Q: The target is a GAF domain-containing protein from Cyanophyceae.

Target sequence: MICFDQLIATLMQVMIENAGAETGALVLLEDNQLTVVAQCSGSRQCDLKKLAVADCATIPFSIIHSVEYTQETLALDDAVSESSFSTDPYIQHHQTRSLLCMPILKQNQLIGILYLENNLSTGVFTSDRLQVLKLLMTQAAISLENARSYEHLKD

Starting minibinder: DEERRRRYLAALERALRSLKERGAEFFEFLDEHGADGEGKEEYRERLEAFQRFINEIFREAEEEAEQ

The predicted pose of the binder on its target:
Amino acid sequence: MICFDQLIATLMQVMIENAGAETGALVLLEDNQLTVVAQCSGSRQCDLKKLAVADCATIPFSIIHSVEYTQETLALDDAVSESSFSTDPYIQHHQTRSLLCMPILKQNQLIGILYLENNLSTGVFTSDRLQVLKLLMTQAAISLENARSYEHLKD
Amino acid sequence: DEERRRRYLAALERALRSLKERGAEFFEFLDEHGADGEGKEEYRERLEAFQRFINEIFREAEEEAEQ
Repeated sequence: MICFDQLIATLMQVMIENAGAETGALVLLEDNQLTVVAQCSGSRQCDLKKLAVADCATIPFSIIHSVEYTQETLALDDAVSESSFSTDPYIQHHQTRSLLCMPILKQNQLIGILYLENNLSTGVFTSDRLQVLKLLMTQAAISLENARSYEHLKD
Repeated sequence: DEERRRRYLAALERALRSLKERGAEFFEFLDEHGADGEGKEEYRERLEAFQRFINEIFREAEEEAEQ
């Protein structure tokens, strides 16, 4: 039997592997609050425990906040070197190199945020990869949202 | 409705597994040949095919849930 949490884990495996990321996190909008629903290290491990974005130590809050506000994809080739974000405590502590933060939109409404990171190399998230990843994430996210709506139709 | 939900979740999981396999092939090609340069025309053909594949598997998942 397949449950919604397993779909989240599978989706993150796909995204991390295809994007060339080391780690990633998925944030979903639940009850008007952005909630981290997956924190994944490679394709082998996803922690599906939910927590507020502000309480999650595995993501840079300033990056998530920026994407939430602008609703535009943010890709940094070398995050620790970017003046706008280099003072973020997470980025300083982890010396973050490549990162990708992508809003997930359904009919121009934010339904989630995808965060991917690779600290082994700079410039991993090239524009060609982003084009394909955005198509993939948009289609998958809409389908996941529809599946979540089915759960709310119980009763 | 519960049976339709189960079918949809199962169809989505299958679609994601197919995407994992097909994506590995596409990104391996991209890593070896890049988007610009020697393999540029083949890249475009593969990208278009991959985009159609993505759209089709999620559309098929929705259709399967309706049956």

All structures and binding outcomes here are computed, and none has been checked by experiment.

Q: The first round makes A24I and F27P in the binder's first helix and Y43H in its second. F27 rests on target N18, R129, V132 and L133, while A24 and Y43 graze target N18 and D128. How do these replacements rate?

A: Very harmful, by prediction, with no reliable complex emerging. Proline may break the helix while removing a broad contact.

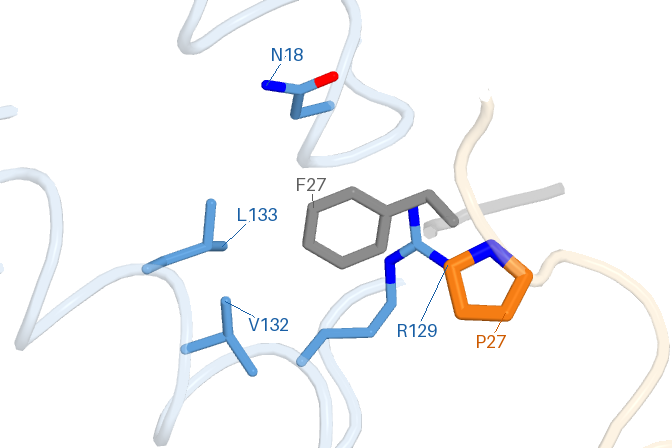
F27P overlaid on the earlier pose near target N18, R129, V132 and L133, with old side chain gray, new orange and target blue. Throughout, dashed lines are the polar contacts of just the one model drawn; the description keeps to bonds found in a majority of the models.

Q: L12 touches target L7 and S143, and E13 touches target I2 and L7. Would L12K with E13P hold more firmly?

A: No, far less firmly in the model, which finds no convincing placement. A buried charge and a mid-helix proline are both plausible causes.

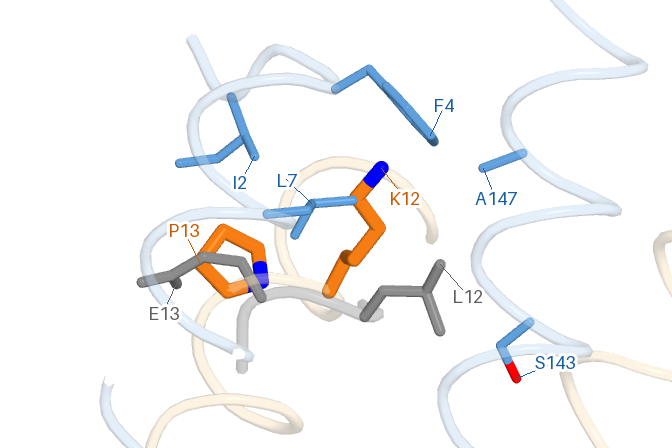
L12K and E13P overlaid on the earlier pose near target I2, L7 and S143.

Q: L9 meets target I2, C3 and L7, A24 skims target N18, and F58 covers target Q139, A140 and S143. Should L9M, A24E and F58M bind worse?

A: Yes, worse is predicted. M9 adds target F4, but M58 loses target S143, and E24, despite a backbone hydrogen bond to target N18, may be repelled by target E17.

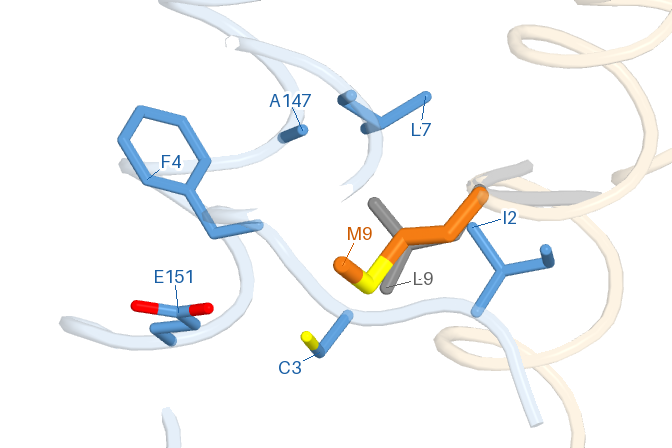
L9M beside target I2, C3, F4 and L7.

Q: R5 lies against target Y150 and salt-bridges target E151, L19 contacts target V14 and L136, and G23 brushes target N18. Is binding preserved with R5I, L19W and G23N?

A: No, predicted binding falls sharply, leaving no dependable pose. Tryptophan may be too bulky here, though the effects cannot be separated.

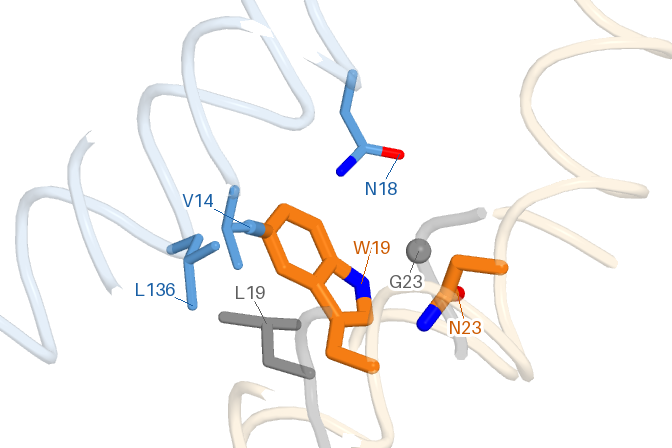
L19W and G23N near target V14, N18 and L136.

Q: Y8 hydrogen-bonds to the target's S143 backbone and touches its N146, A147 and Y150. L12 meets target L7 and S143, and K20 touches target V14 and pairs with E17. Do Y8F, L12F and K20R gain or lose affinity?

A: They lose predicted affinity. F8 drops the hydrogen bond, R20 keeps the salt bridge, and F12 also reaches target L144 and A147. Binder I54 leaves target L135, so the larger ring may shift the fit.

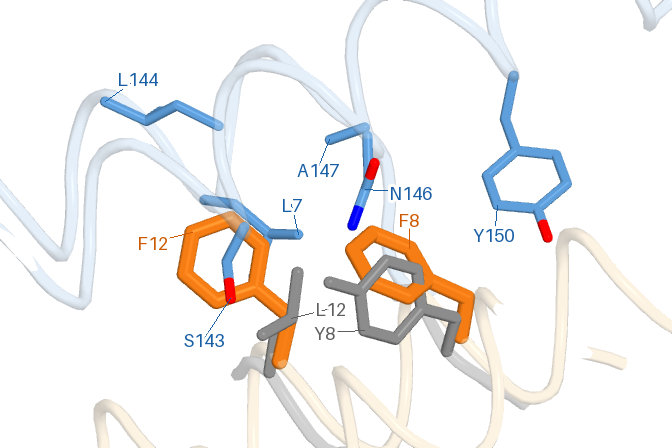
Y8F and L12F among target L7, S143, L144, N146, A147 and Y150.

Q: R4, F26 and Q51 lean on target Y150, V132 and L135, respectively. Good or bad: R4Q, F26W and Q51R?

A: Very bad, as modelled. Q4 hardly reaches target Y150 and binder L9 loses target L7, while W26 and R51 keep their partners. These modest changes don't explain so large a drop.

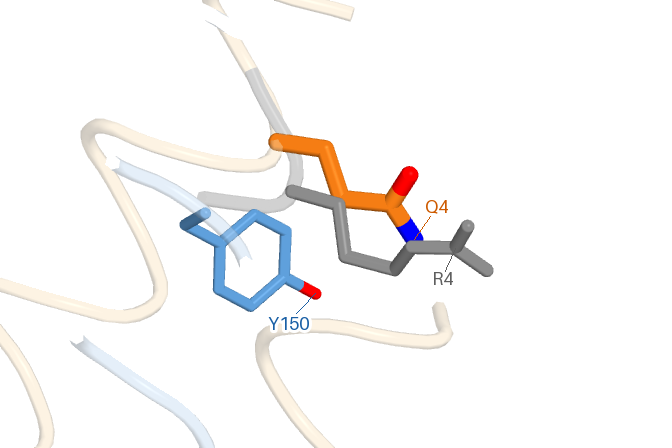
R4Q beside target Y150.

Q: R5 pairs with target E151, Y8 bonds to target S143, and R17 has no steady partner. How do R5H, Y8F and R17H rate?

A: Beneficial, by prediction, so this becomes the working design. The salt bridge and hydrogen bond both go, suggesting neither is essential. H17 grazes target T10, binder E13 hydrogen-bonds to it, and binder L16 reaches target L7, so the helix may seat better.

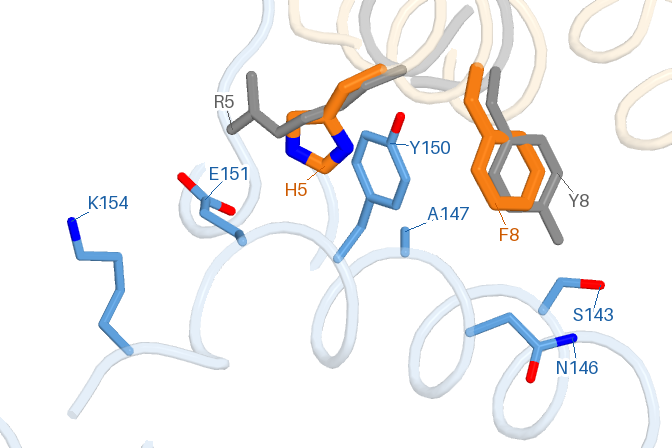
R5H and Y8F near target S143, N146, A147, Y150 and E151.

Q: H5 touches target Y150 and E151, and E62, in the second helix, hydrogen-bonds to target N146. Would H5R with E62A hold more firmly?

A: No, far less firmly in the prediction. A62 loses the bond, and R5 settles near the target's positive K154. Either could contribute.

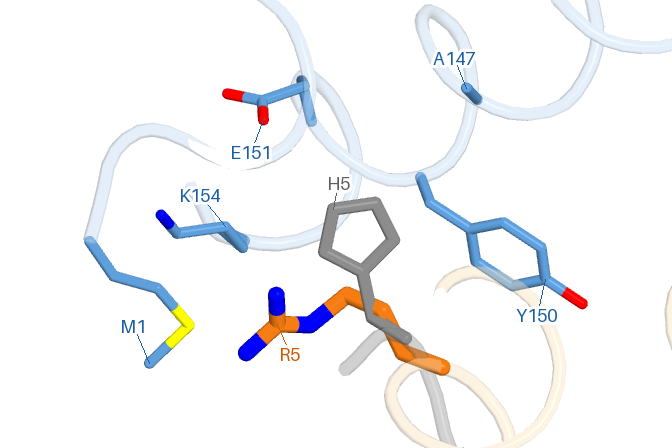
H5R near target Y150, E151 and K154.

Q: H5 still meets target Y150 and E151, loop residue G34 has no steady contact, and L47 skims target Q131 and V132. Should H5R, G34E and L47Y bind worse?

A: Yes, worse is expected, although R5 salt-bridges target E151 and Y47 covers target Q131, V132 and L135. E34 bonds to target T126 and R129 but approaches the negative D128. That repulsion, or losing glycine's flexibility, may outweigh the gains.

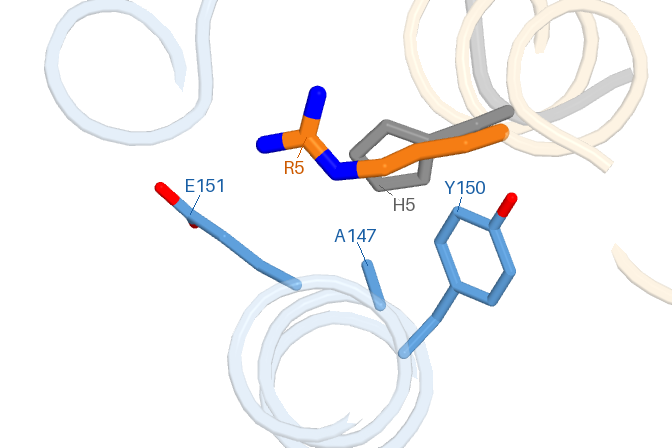
H5R near target A147, Y150 and E151.

Q: L9 and E13 lie on target I2 and L7, E13 also bonds to target T10, and F27 spans target N18, R129, V132 and L133. Is binding preserved with L9F, E13Y and F27M?

A: Preserved and improved, the model says, making this the working design. F9 adds target F4 and A147, Y13 stays on target I2 and L7 without the hydrogen bond, and M27 gives up target L133. Aromatic rings probably suit the greasy patch at the target's N-terminus.

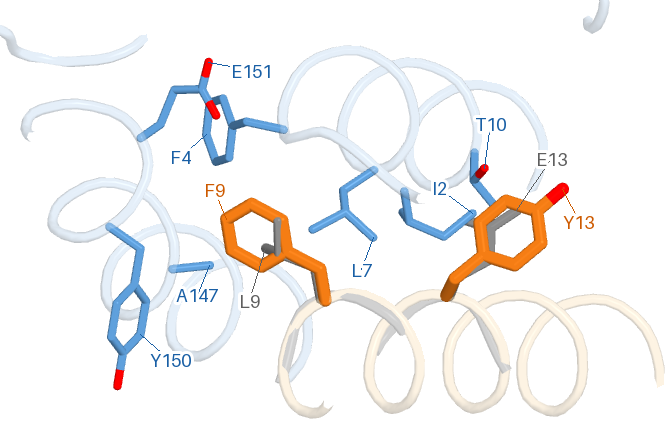
L9F and E13Y near target I2, F4, L7, T10 and A147.

Q: F9 occupies that patch, and F58 covers target Q139, A140 and S143. Do F9W and F58W gain or lose affinity?

A: They lose heavily in prediction, yielding no trustworthy complex. At least one site probably lacks room for tryptophan.

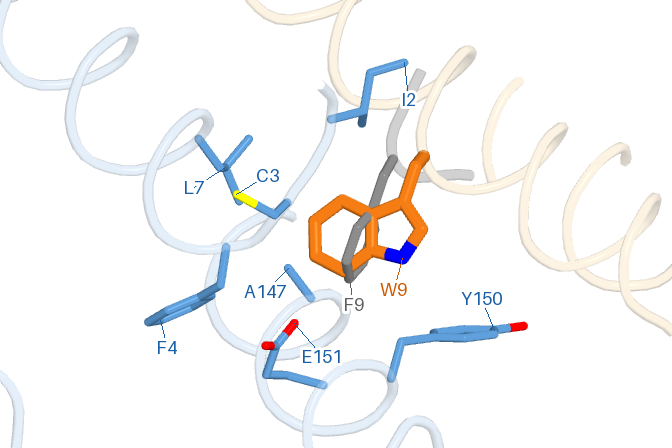
F9W near target I2, C3, F4, L7 and A147.

Q: H5 now rests on target Y150, and L47 on target Q131 and L135. Good or bad: H5R with L47Y?

A: Good, as computed, and both enter the working design. Each keeps its partners, and binder R4 joins in at target Y150, perhaps covering that ring better. The pair's earlier setback may therefore reflect G34E, though the background also differs.

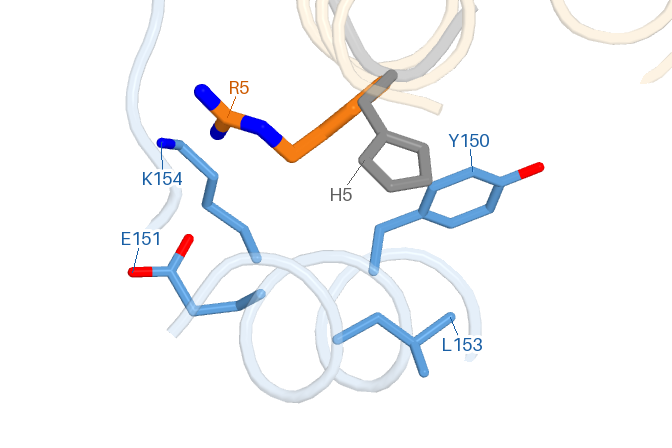
H5R near target Y150, E151 and K154.

Q: R5 touches target Y150, H17 target T10, and L19 target V14 and L136. How do R5L, H17N and L19M rate?

A: Neutral, by prediction, so the working design stays. L5 adds target E151 and M19 adds target A140, while N17 loosens from target T10 and binder F8 and F9 leave target Y150. These changes may cancel.

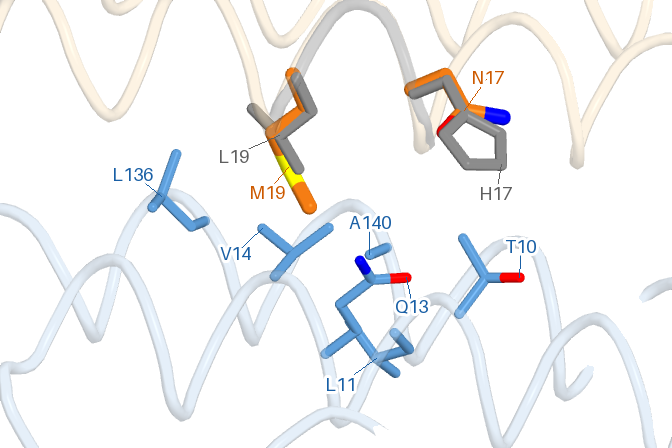
L19M and H17N near target T10, V14, L136 and A140.

Q: M27 contacts target N18, R129 and V132, and I54 contacts target L135, L136 and Q139. Would M27A with I54V hold more firmly?

A: No, far less firmly in the model. V54 keeps its partners, but A27 only brushes target N18. Shrinking both probably leaves hydrophobic surface poorly covered.

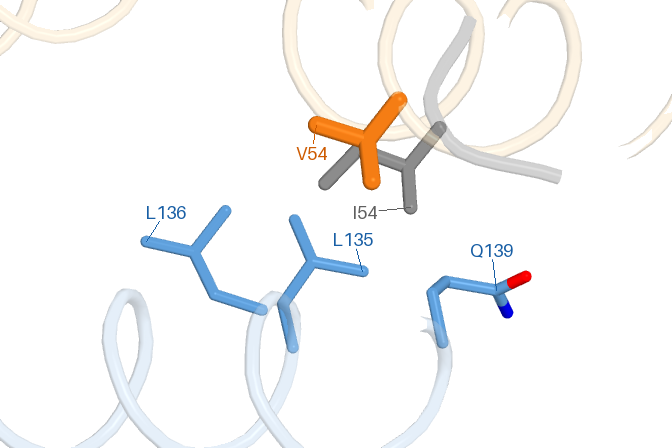
I54V beside target L135, L136 and Q139.

Q: A24's backbone bonds to target N18, F26 touches target V132, and A65 has no steady partner. Should A24G, F26L and A65Y bind worse?

A: Yes, predicted binding weakens. G24 and L26 keep those contacts and Y65 reaches target N146 and Y150, but binder R4 loses target Y150 and binder I54 loses target L136. Glycine may loosen the helix, or leucine fill less space.

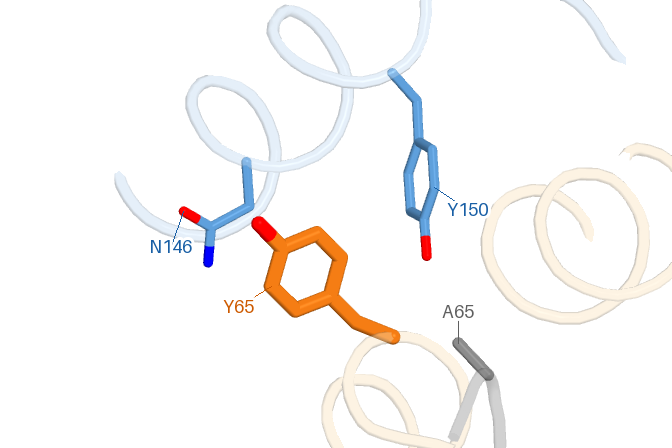
A65Y beside target N146 and Y150.

Q: L12 sits on target L7 and S143, and F26 on target V132. Is binding preserved with L12F and F26L?

A: No, the model finds it reduced. L26 keeps its partner and F12 adds target L144 and A147, but binder L16, L19 and I54 lose target L7, V14 and L136, respectively. The ring may wedge its neighbours away.

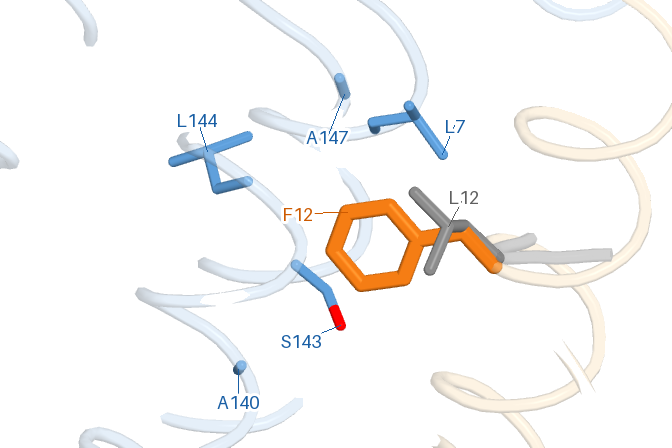
L12F among target L7, S143, L144 and A147.

Q: L12 has those same partners, and K20 lies along target Q13 and V14. Do L12F and K20R gain or lose affinity?

A: They lose predicted affinity, although F12 again extends its reach and R20 salt-bridges target E17. Every L12F variant fares worse, which suggests leucine fits better, though it is never replaced alone.

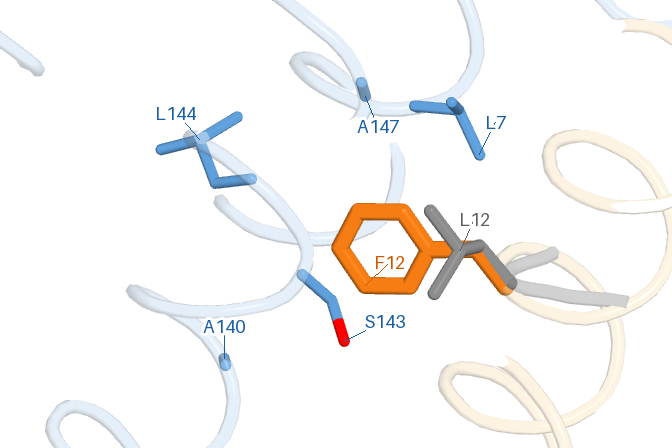
L12F near target L7, A140, S143, L144 and A147.

Q: Which design comes out best?

A: The working design from round twelve, predicted to bind far better than the start, with a confident interface. It carries Y8F, L9F, E13Y, R17H, F27M and L47Y, with R5 restored.

Final sequence: DEERRRRFFAALYRALHSLKERGAEFMEFLDEHGADGEGKEEYRERYEAFQRFINEIFREAEEEAEQ

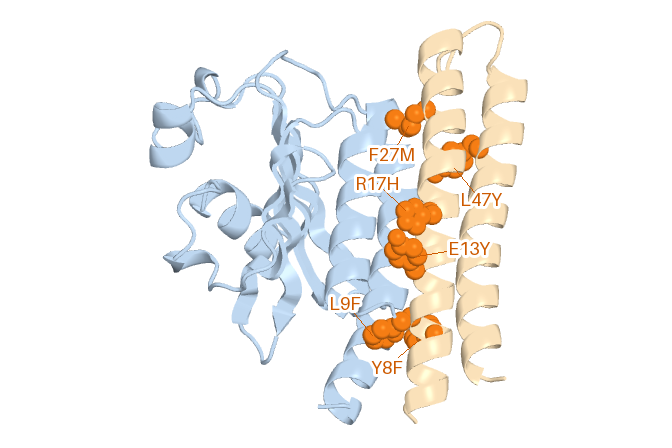
The final complex, with target pale blue, binder pale orange and side chains changed from the start as orange spheres.

Q: What does this target want from a binder?

A: The predictions favor two intact helices covering its hydrophobic face. On the binder's first helix, they favor aromatic F9 and Y13 over target I2 and L7, F8 and the long R4 and R5 side chains against target Y150, and leucine-sized residues at 12, 16 and 19 along target L7, L11, V14 and L136. F26 and a sizeable hydrophobic residue at 27 cover target V132.

On the second helix, they favor Y47, F50, I54 and F58 along the target's stretch from Q131 to S143. Binder E62 and D31 add polar anchors to target N146 and R129.

Since replacements always come in groups, the warnings are inferences. Avoid helical prolines, tryptophan at 9, 19, 26 or 58, lysine or phenylalanine at 12, shrinking 27 and 54 together, and new acidic residues near target E17 or D128. Extra contacts or salt bridges do not by themselves improve predicted binding.